# Substitutions in an antibody Fv against a Gimesia HEAT repeat protein

The target is a HEAT repeat protein from Gimesia, or possibly one domain of it.

Target sequence: MYRSLLLLLLVLGCQSEPPVDYSTFTIDQLRTKMSDPDPGVRWKAVFETDRRDGQAVQVVEELTSLLADENVEVRRVTTQTMGTMLMDVKPPYSKEVNRAIAALRANQDSDAVVQSGIRIALGIVDSKQK

Starting Fv: VH: EVQLVQSGAEVKKPGESLKISCKGSGYTFKKYFLAWVRQMPGKGLEWMGMILPDNSFKRYSPSFQGQVTISADKSITTAYLQWSSLKASDTAMYYCARTRGRSPDVIAYWGQGTLVTVSS VL: DIVMTQTPLSSPVTLGQPASISCRSSQSLTVYYRPFFFSWLQQRPGQPPRLLIYKDFSEYSGVPDRFSGSGAGTDFTLKISRVEAEDVGVYYCMQGLQEPFTFGGGTKVEIK

The predicted pose of the binder on its target:
Amino acid sequence: MYRSLLLLLLVLGCQSEPPVDYSTFTIDQLRTKMSDPDPGVRWKAVFETDRRDGQAVQVVEELTSLLADENVEVRRVTTQTMGTMLMDVKPPYSKEVNRAIAALRANQDSDAVVQSGIRIALGIVDSKQK
Amino acid sequence: EVQLVQSGAEVKKPGESLKISCKGSGYTFKKYFLAWVRQMPGKGLEWMGMILPDNSFKRYSPSFQGQVTISADKSITTAYLQWSSLKASDTAMYYCARTRGRSPDVIAYWGQGTLVTVSS
Amino acid sequence: DIVMTQTPLSSPVTLGQPASISCRSSQSLTVYYRPFFFSWLQQRPGQPPRLLIYKDFSEYSGVPDRFSGSGAGTDFTLKISRVEAEDVGVYYCMQGLQEPFTFGGGTKVEIK
Repeated sequence: MYRSLLLLLLVLGCQSEPPVDYSTFTIDQLRTKMSDPDPGVRWKAVFETDRRDGQAVQVVEELTSLLADENVEVRRVTTQTMGTMLMDVKPPYSKEVNRAIAALRANQDSDAVVQSGIRIALGIVDSKQK
Repeated sequence: EVQLVQSGAEVKKPGESLKISCKGSGYTFKKYFLAWVRQMPGKGLEWMGMILPDNSFKRYSPSFQGQVTISADKSITTAYLQWSSLKASDTAMYYCARTRGRSPDVIAYWGQGTLVTVSS
Repeated sequence: DIVMTQTPLSSPVTLGQPASISCRSSQSLTVYYRPFFFSWLQQRPGQPPRLLIYKDFSEYSGVPDRFSGSGAGTDFTLKISRVEAEDVGVYYCMQGLQEPFTFGGGTKVEIK
């Protein structure tokens, strides 16, 4: 009984397409998913990166590109993740981080939540004096 | 375990200055936003603003901008809320609170509160 | 500012009976398919608030099973399946989407 039920549940799980557990991906795998055609995949990759202490800087260039993403929810979570990244880095910044900061400063997104996230991220940077 | 311990209750007169404190322990103090929340007697909760102690980045609710100063001293893991000139309408319970994560969007850890009474 | 409107203002409930608390925001608080910018707080008499429910519902640990949250967009509900004496207090919803972060006006749960 129990062995047969366990085998049935395993088969059903594989066939039912369970939710993908993004916590099992490496940062390189998450980087790849940040360019996926599905905005839900891009969103989940950025969100998972935000949850990992110190790893967001490894994908700073991908995050910078995602500030211009077609999907507003991807842009929103991207600014949050960039804020988290900027809390963890110290000046002098790498050329990639400086490019990200410049992109945040130049951004004129019409979405109020994106702009709020940008203000927080830039506030973190502007409060760090060498 | 995360703990926030606030300074004791205050009884003040209008026009006096006041600085109340919130000492954090059990976490890396400088890395998390710390918020101040007001609760007037018999009323609900009001977010006053927040500070990131690492760099003193701070944000105020428009209702409190210019009314209070939020500050922190990361060397002693302590945040402050201060008034230069108290009003009777400042009578309230004041909470410091830490965010659940590094983002400022969810508040999870609360101090015990500091009751401030301002009366003539 | 995002306005958070709670109903009812007071919810007197017989012990062991359910309670349901509603919160409506003036703007959507969900991101994609999850309510990431919404939370419920409980304030027992004489105590500071405490977090009950936030963001992705996988964050319910440490909260009794009788509490459950639901909703999306602008409409959110906290349910207590069987009210116990320790559940007396005021419940607040909170949005973390846009500064200033704002709370609902509170719903008082009390035993009648």

The target's site is mostly helical. It mixes hydrophobic side chains (W43, F47, V77, M87, V113, I120, I124) with polar and charged ones (D50, E73, R76, Q80, D88, R119).

Each chain is numbered sequentially. Binder residues are marked heavy or light, and unmarked residues are the target's. All structures here are computed models, and the binding outcomes are predictions drawn from them rather than measurements.

## Heavy R59W

What does tryptophan do at this CDR-H2 position?

Predicted binding is about the same, so the starting Fv remains the working design. Heavy R59 lies near the like-charged R119. Tryptophan removes that pairing and rests against I120, while light E99 gains a salt bridge to R119. The pose shifts, however, and heavy N55 loses its packing against S127, which may offset the gains.

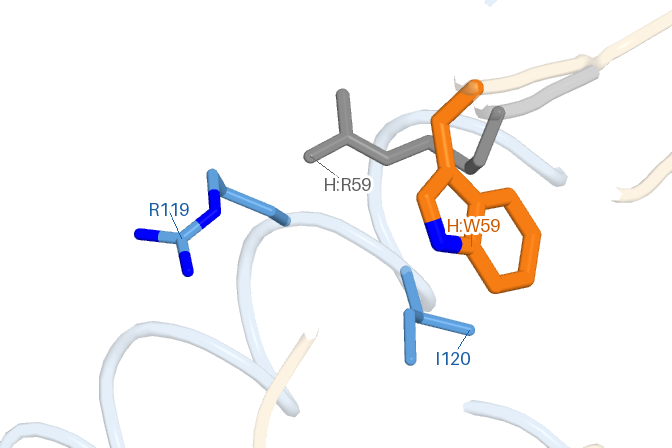
Heavy R59W beside R119 and I120, with the old side chain gray, the new one orange and target residues blue. Only one of the repeated predictions is pictured each time, with dashes for its possible hydrogen bonds; the text follows the consensus of the predictions, so the two can differ.

## Light F36W

How does a larger ring fare in CDR-L1?

It leaves predicted binding essentially unchanged and is not kept. Phenylalanine lies against W43; tryptophan also reaches F47, and light Y32 picks up W43. The extra aromatic contact brings no clear benefit.

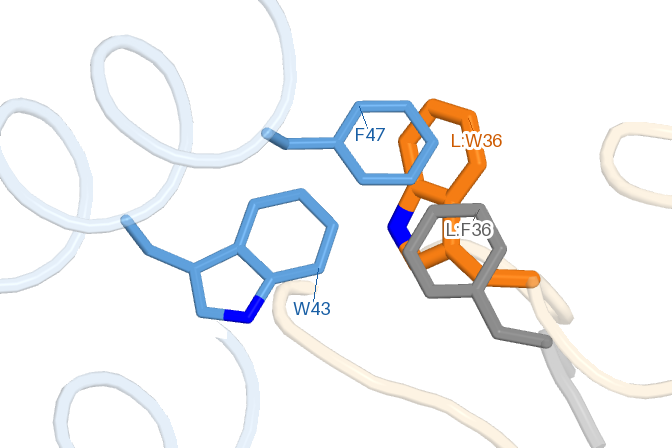
Light F36W with target W43 and F47.

## Light Q98L

What follows when leucine replaces this CDR-L3 glutamine?

Predicted binding is far stronger, and the variant becomes the working design. Glutamine only grazes A112, whereas leucine settles against both A112 and V113. A nonpolar side chain probably covers this hydrophobic patch better than an amide does.

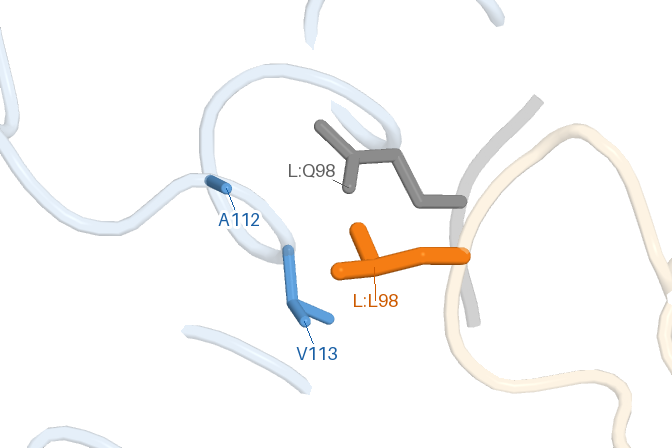
Light Q98L with target A112 and V113.

## Heavy F33Y, light Y32R and light L98T

How do three more polar side chains fare together?

They make predicted binding far weaker and are dropped. In the working design, heavy F33 meets M87, light L98 covers A112 and V113, and light Y32 lies against P39, G40 and W43 while hydrogen bonding to N71. The variant cannot be placed reliably on the target. Disrupted hydrophobic packing is plausible, but no single substitution can be blamed.

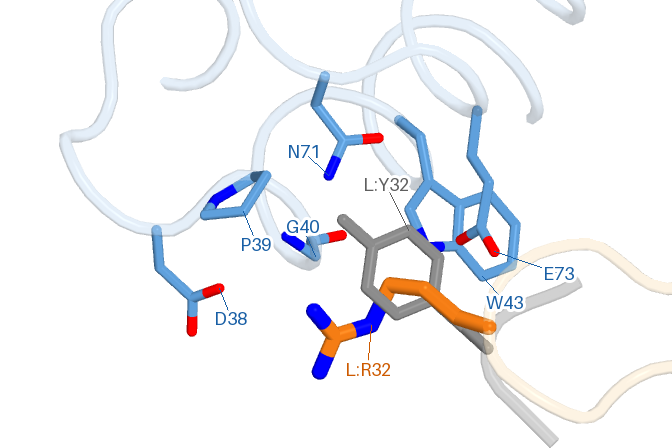
Light Y32R with target residues including G40, W43 and N71.

## Heavy S103N

Does exchanging serine for asparagine in CDR-H3 matter?

Yes: predicted binding is stronger, and the substitution is carried forward. Both side chains sit against Q80, but the hydrogen bond moves from Q80 to D50. The longer amide seems to reach a charged acceptor without giving up its packing.

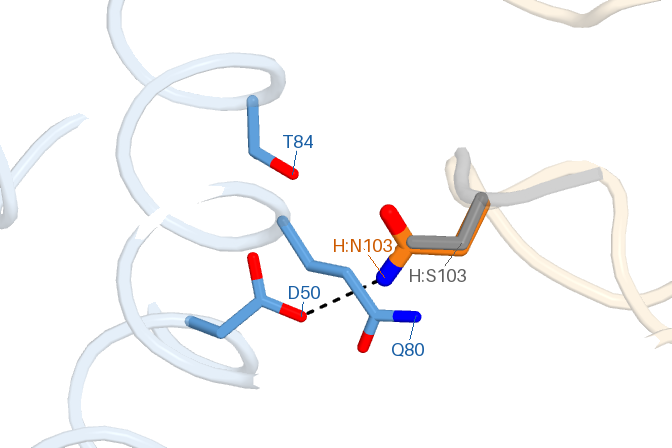
Heavy S103N with target D50, Q80 and T84.

## Light T30H

What does histidine do at this CDR-L1 position?

Predicted binding hardly moves, so threonine stays. Threonine only brushes E73, and histidine is similarly marginal to E73 and R76. Elsewhere, light Y32 gains packing and a backbone hydrogen bond with E73, while heavy K30 approaches the like-charged K90.

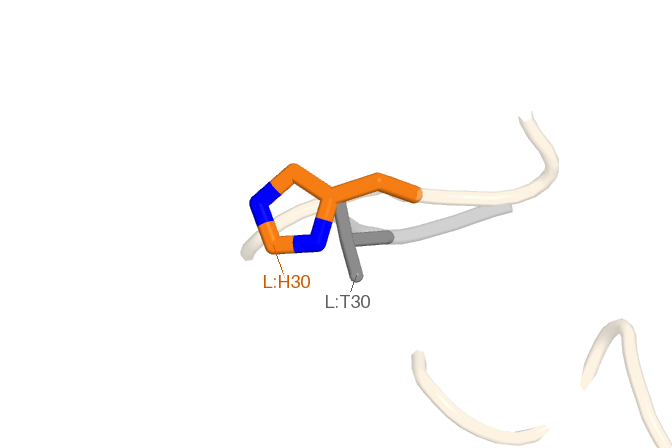
Light T30H, with no target residue near enough to draw.

## Heavy N55G, light V31Y and light F36Y

What comes of introducing a glycine and two tyrosines?

The variant's predicted binding is comparable, and the working design stands. Glycine gives up heavy N55's hydrogen bond to the I124 backbone and most of its contact with S127. Light Y31 keeps W43 but trades E73 for R76, and light Y36 stays against W43. The substitutions could each be neutral or could cancel out.

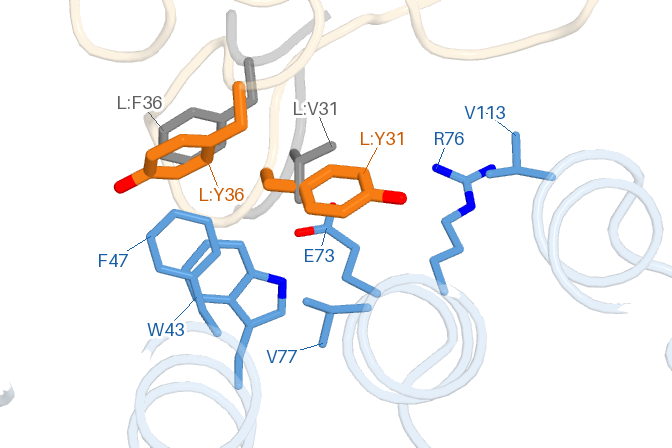
Light V31Y and F36Y with target residues including W43, E73 and R76.

## Light V31F, light F36N and light D56A

What if the light chain gains one ring, loses another and sheds a charge?

Weaker predicted binding results, and none of the three is kept. Light F31 contacts E73 and R76 in place of valine's W43 and E73, while light N36 scarcely reaches W43. Light position 56 has no stable target contact in either form. Uncovering W43 is a likely cause, though the effects are not separated.

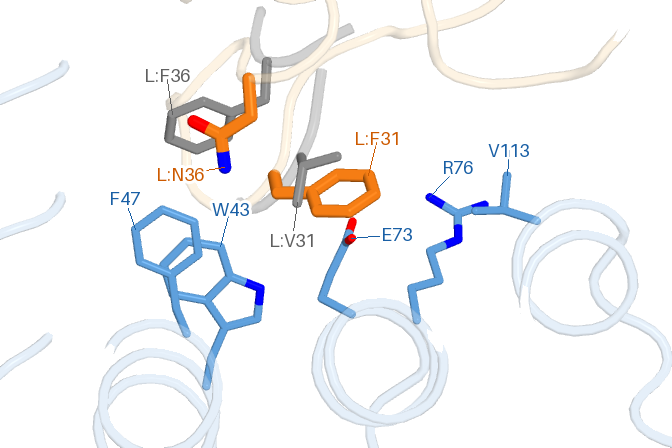
Light V31F and F36N with target residues including W43, E73 and R76.

## Heavy F33V

How does valine compare with phenylalanine in CDR-H1?

With valine, predicted binding is far weaker, so phenylalanine remains. The ring presses against M87, which valine hardly reaches, and heavy R102 loses its packing there too. Valine is probably too short to cover this methionine.

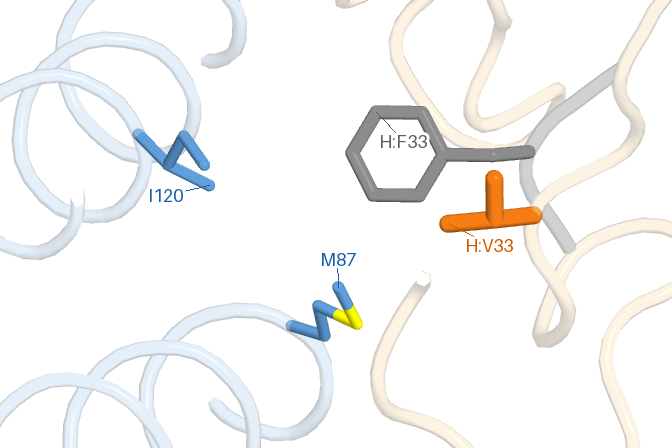
Heavy F33V with target M87 and I120.

## Light Y32L

What happens when leucine replaces this CDR-L1 tyrosine?

There is no appreciable change in predicted binding, and tyrosine is retained. Packing against G40 gives way to a backbone hydrogen bond with E73, suggesting that the ring is not essential here.

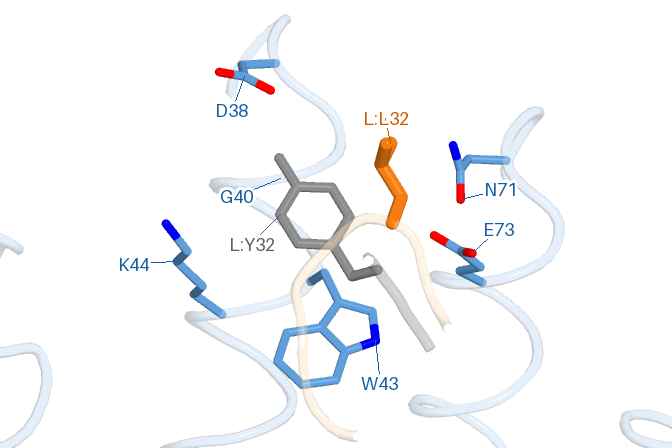
Light Y32L with target residues including G40, W43 and E73.

## Light V31D, light L97Y and light E99D

What do two aspartates and a tyrosine do together?

Predicted binding becomes far weaker, and the variant is set aside. Light D31 loses valine's contact with W43 and puts a negative charge against E73. Light Y97 keeps V113 and adds a hydrogen bond to R76, while light position 99 shifts from grazing I120 to grazing S116. Repulsion from E73 is a reasonable suspect, but it is not tested alone.

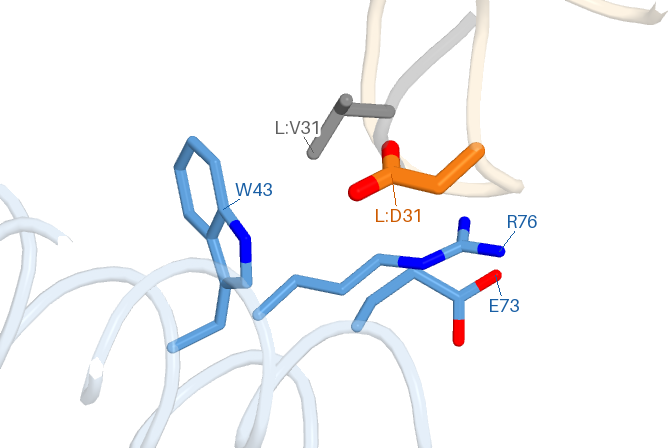
Light V31D with target W43, E73 and R76.

## Heavy K31T, heavy F33I and light L97G

How does the design respond to three smaller residues?

Predicted binding is stronger, and all three enter the working design. Heavy position 31 remains peripheral to M87, while heavy I33 preserves the packing there that valine lost. Light G97 gives up leucine's close contact with V113.

The pose shifts: heavy M50 meets I120, heavy R59 hydrogen bonds to the R119 backbone, and light V31 reaches V77, although light L98 leaves V113. Less bulk may let the Fv settle differently, but this variant alone cannot assign the credit.

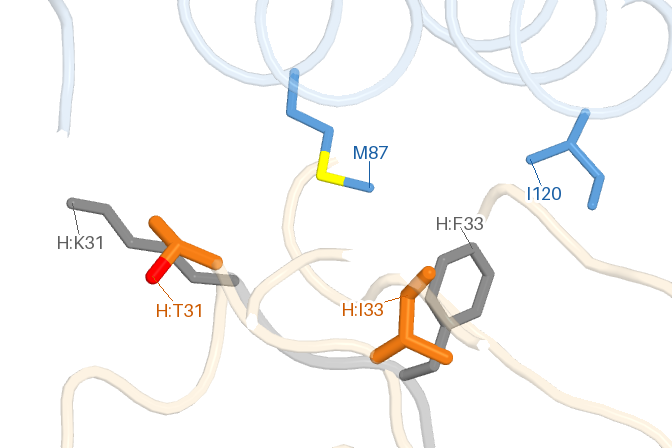
Heavy F33I and K31T with target M87 and I120.

## Light G97L

What does restoring this leucine alone do?

It yields far weaker predicted binding, so glycine stays. Light L97 and light L98 both regain V113. However, heavy M50 leaves I120, heavy R59 loses its bond to the R119 backbone, and heavy R102 loses a salt bridge to D53. Glycine therefore matters in this background, probably by leaving room for a pose that engages the heavy chain.

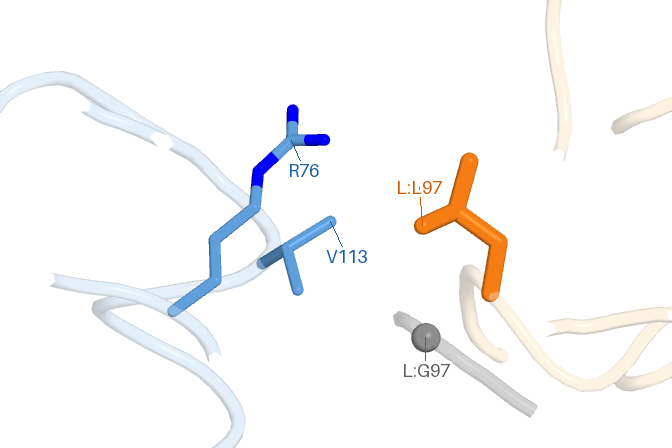
Light G97L with target R76 and V113.

## Heavy F57G, light V31Y and light E99W

What if the heavy chain loses an aromatic residue and the light chain gains two?

Binding is predicted to be far weaker, and the substitutions are discarded. Beforehand, heavy F57 covers I120, G123 and I124, light V31 meets W43, E73 and V77, and light E99 contacts I120 and makes a backbone hydrogen bond with S116. No dependable pose emerges for the variant. Losing the heavy F57 ring could be costly, but so could the added bulk.

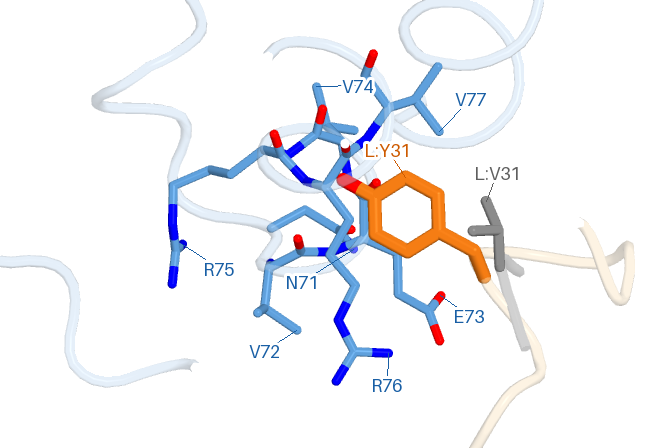
Light V31Y, laid onto the earlier design's pose, with target residues including E73, R76 and V77.

## Light V31F

How does this phenylalanine fare on its own?

Predicted binding is weaker, and valine is kept. The ring retains W43 and E73 but loses V77. Light Y32 also leaves W43, and heavy R59 loses its bond to the R119 backbone. A compact side chain seems to suit this pose, although tyrosine was tolerated in one earlier combination.

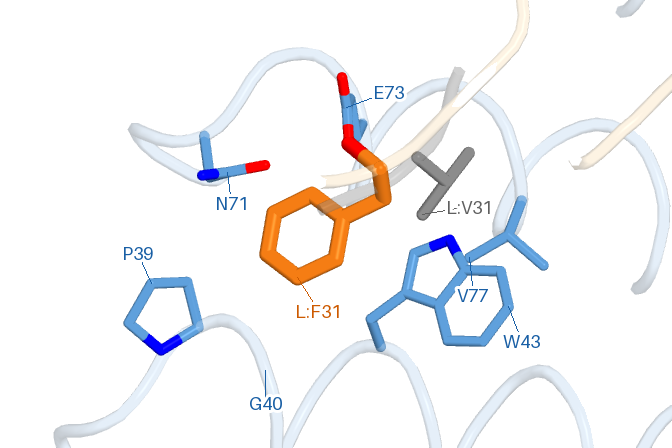
Light V31F with target residues including W43, E73 and V77.

## The final design

The best design carries heavy K31T, F33I and S103N with light L97G and Q98L. Its predicted binding is far stronger than the starting Fv's, and its interface is modeled with confidence.

Final Fv: VH: EVQLVQSGAEVKKPGESLKISCKGSGYTFKTYILAWVRQMPGKGLEWMGMILPDNSFKRYSPSFQGQVTISADKSITTAYLQWSSLKASDTAMYYCARTRGRNPDVIAYWGQGTLVTVSS VL: DIVMTQTPLSSPVTLGQPASISCRSSQSLTVYYRPFFFSWLQQRPGQPPRLLIYKDFSEYSGVPDRFSGSGAGTDFTLKISRVEAEDVGVYYCMQGGLEPFTFGGGTKVEIK

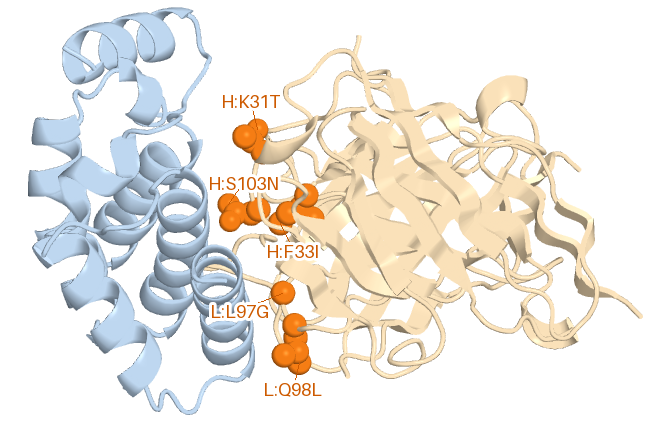
The final complex, with the target pale blue, the binder pale orange and side chains that differ from the start as orange spheres.

## What this target wants from a binder

The predictions favor well-sized nonpolar side chains over the hydrophobic patches. These include leucine at light 98 against A112, isoleucine or phenylalanine at heavy 33 against M87, and valine at light 31 among W43, E73 and V77. An aromatic ring at light 36 covers W43, and heavy F57 covers I120 and I124, though neither ring is removed in isolation.

They also favor asparagine at heavy 103, which hydrogen bonds to D50 and T84, next to heavy R102's salt bridges with D53 and D88. In the final pose, glycine at light 97 appears to supply needed room.

The predictions argue against shrinking heavy 33 to valine, restoring bulk at light 97 and placing phenylalanine at light 31. Less certainly, they disfavor a negative charge beside E73. An added local contact is worth weighing against what it displaces elsewhere in the interface.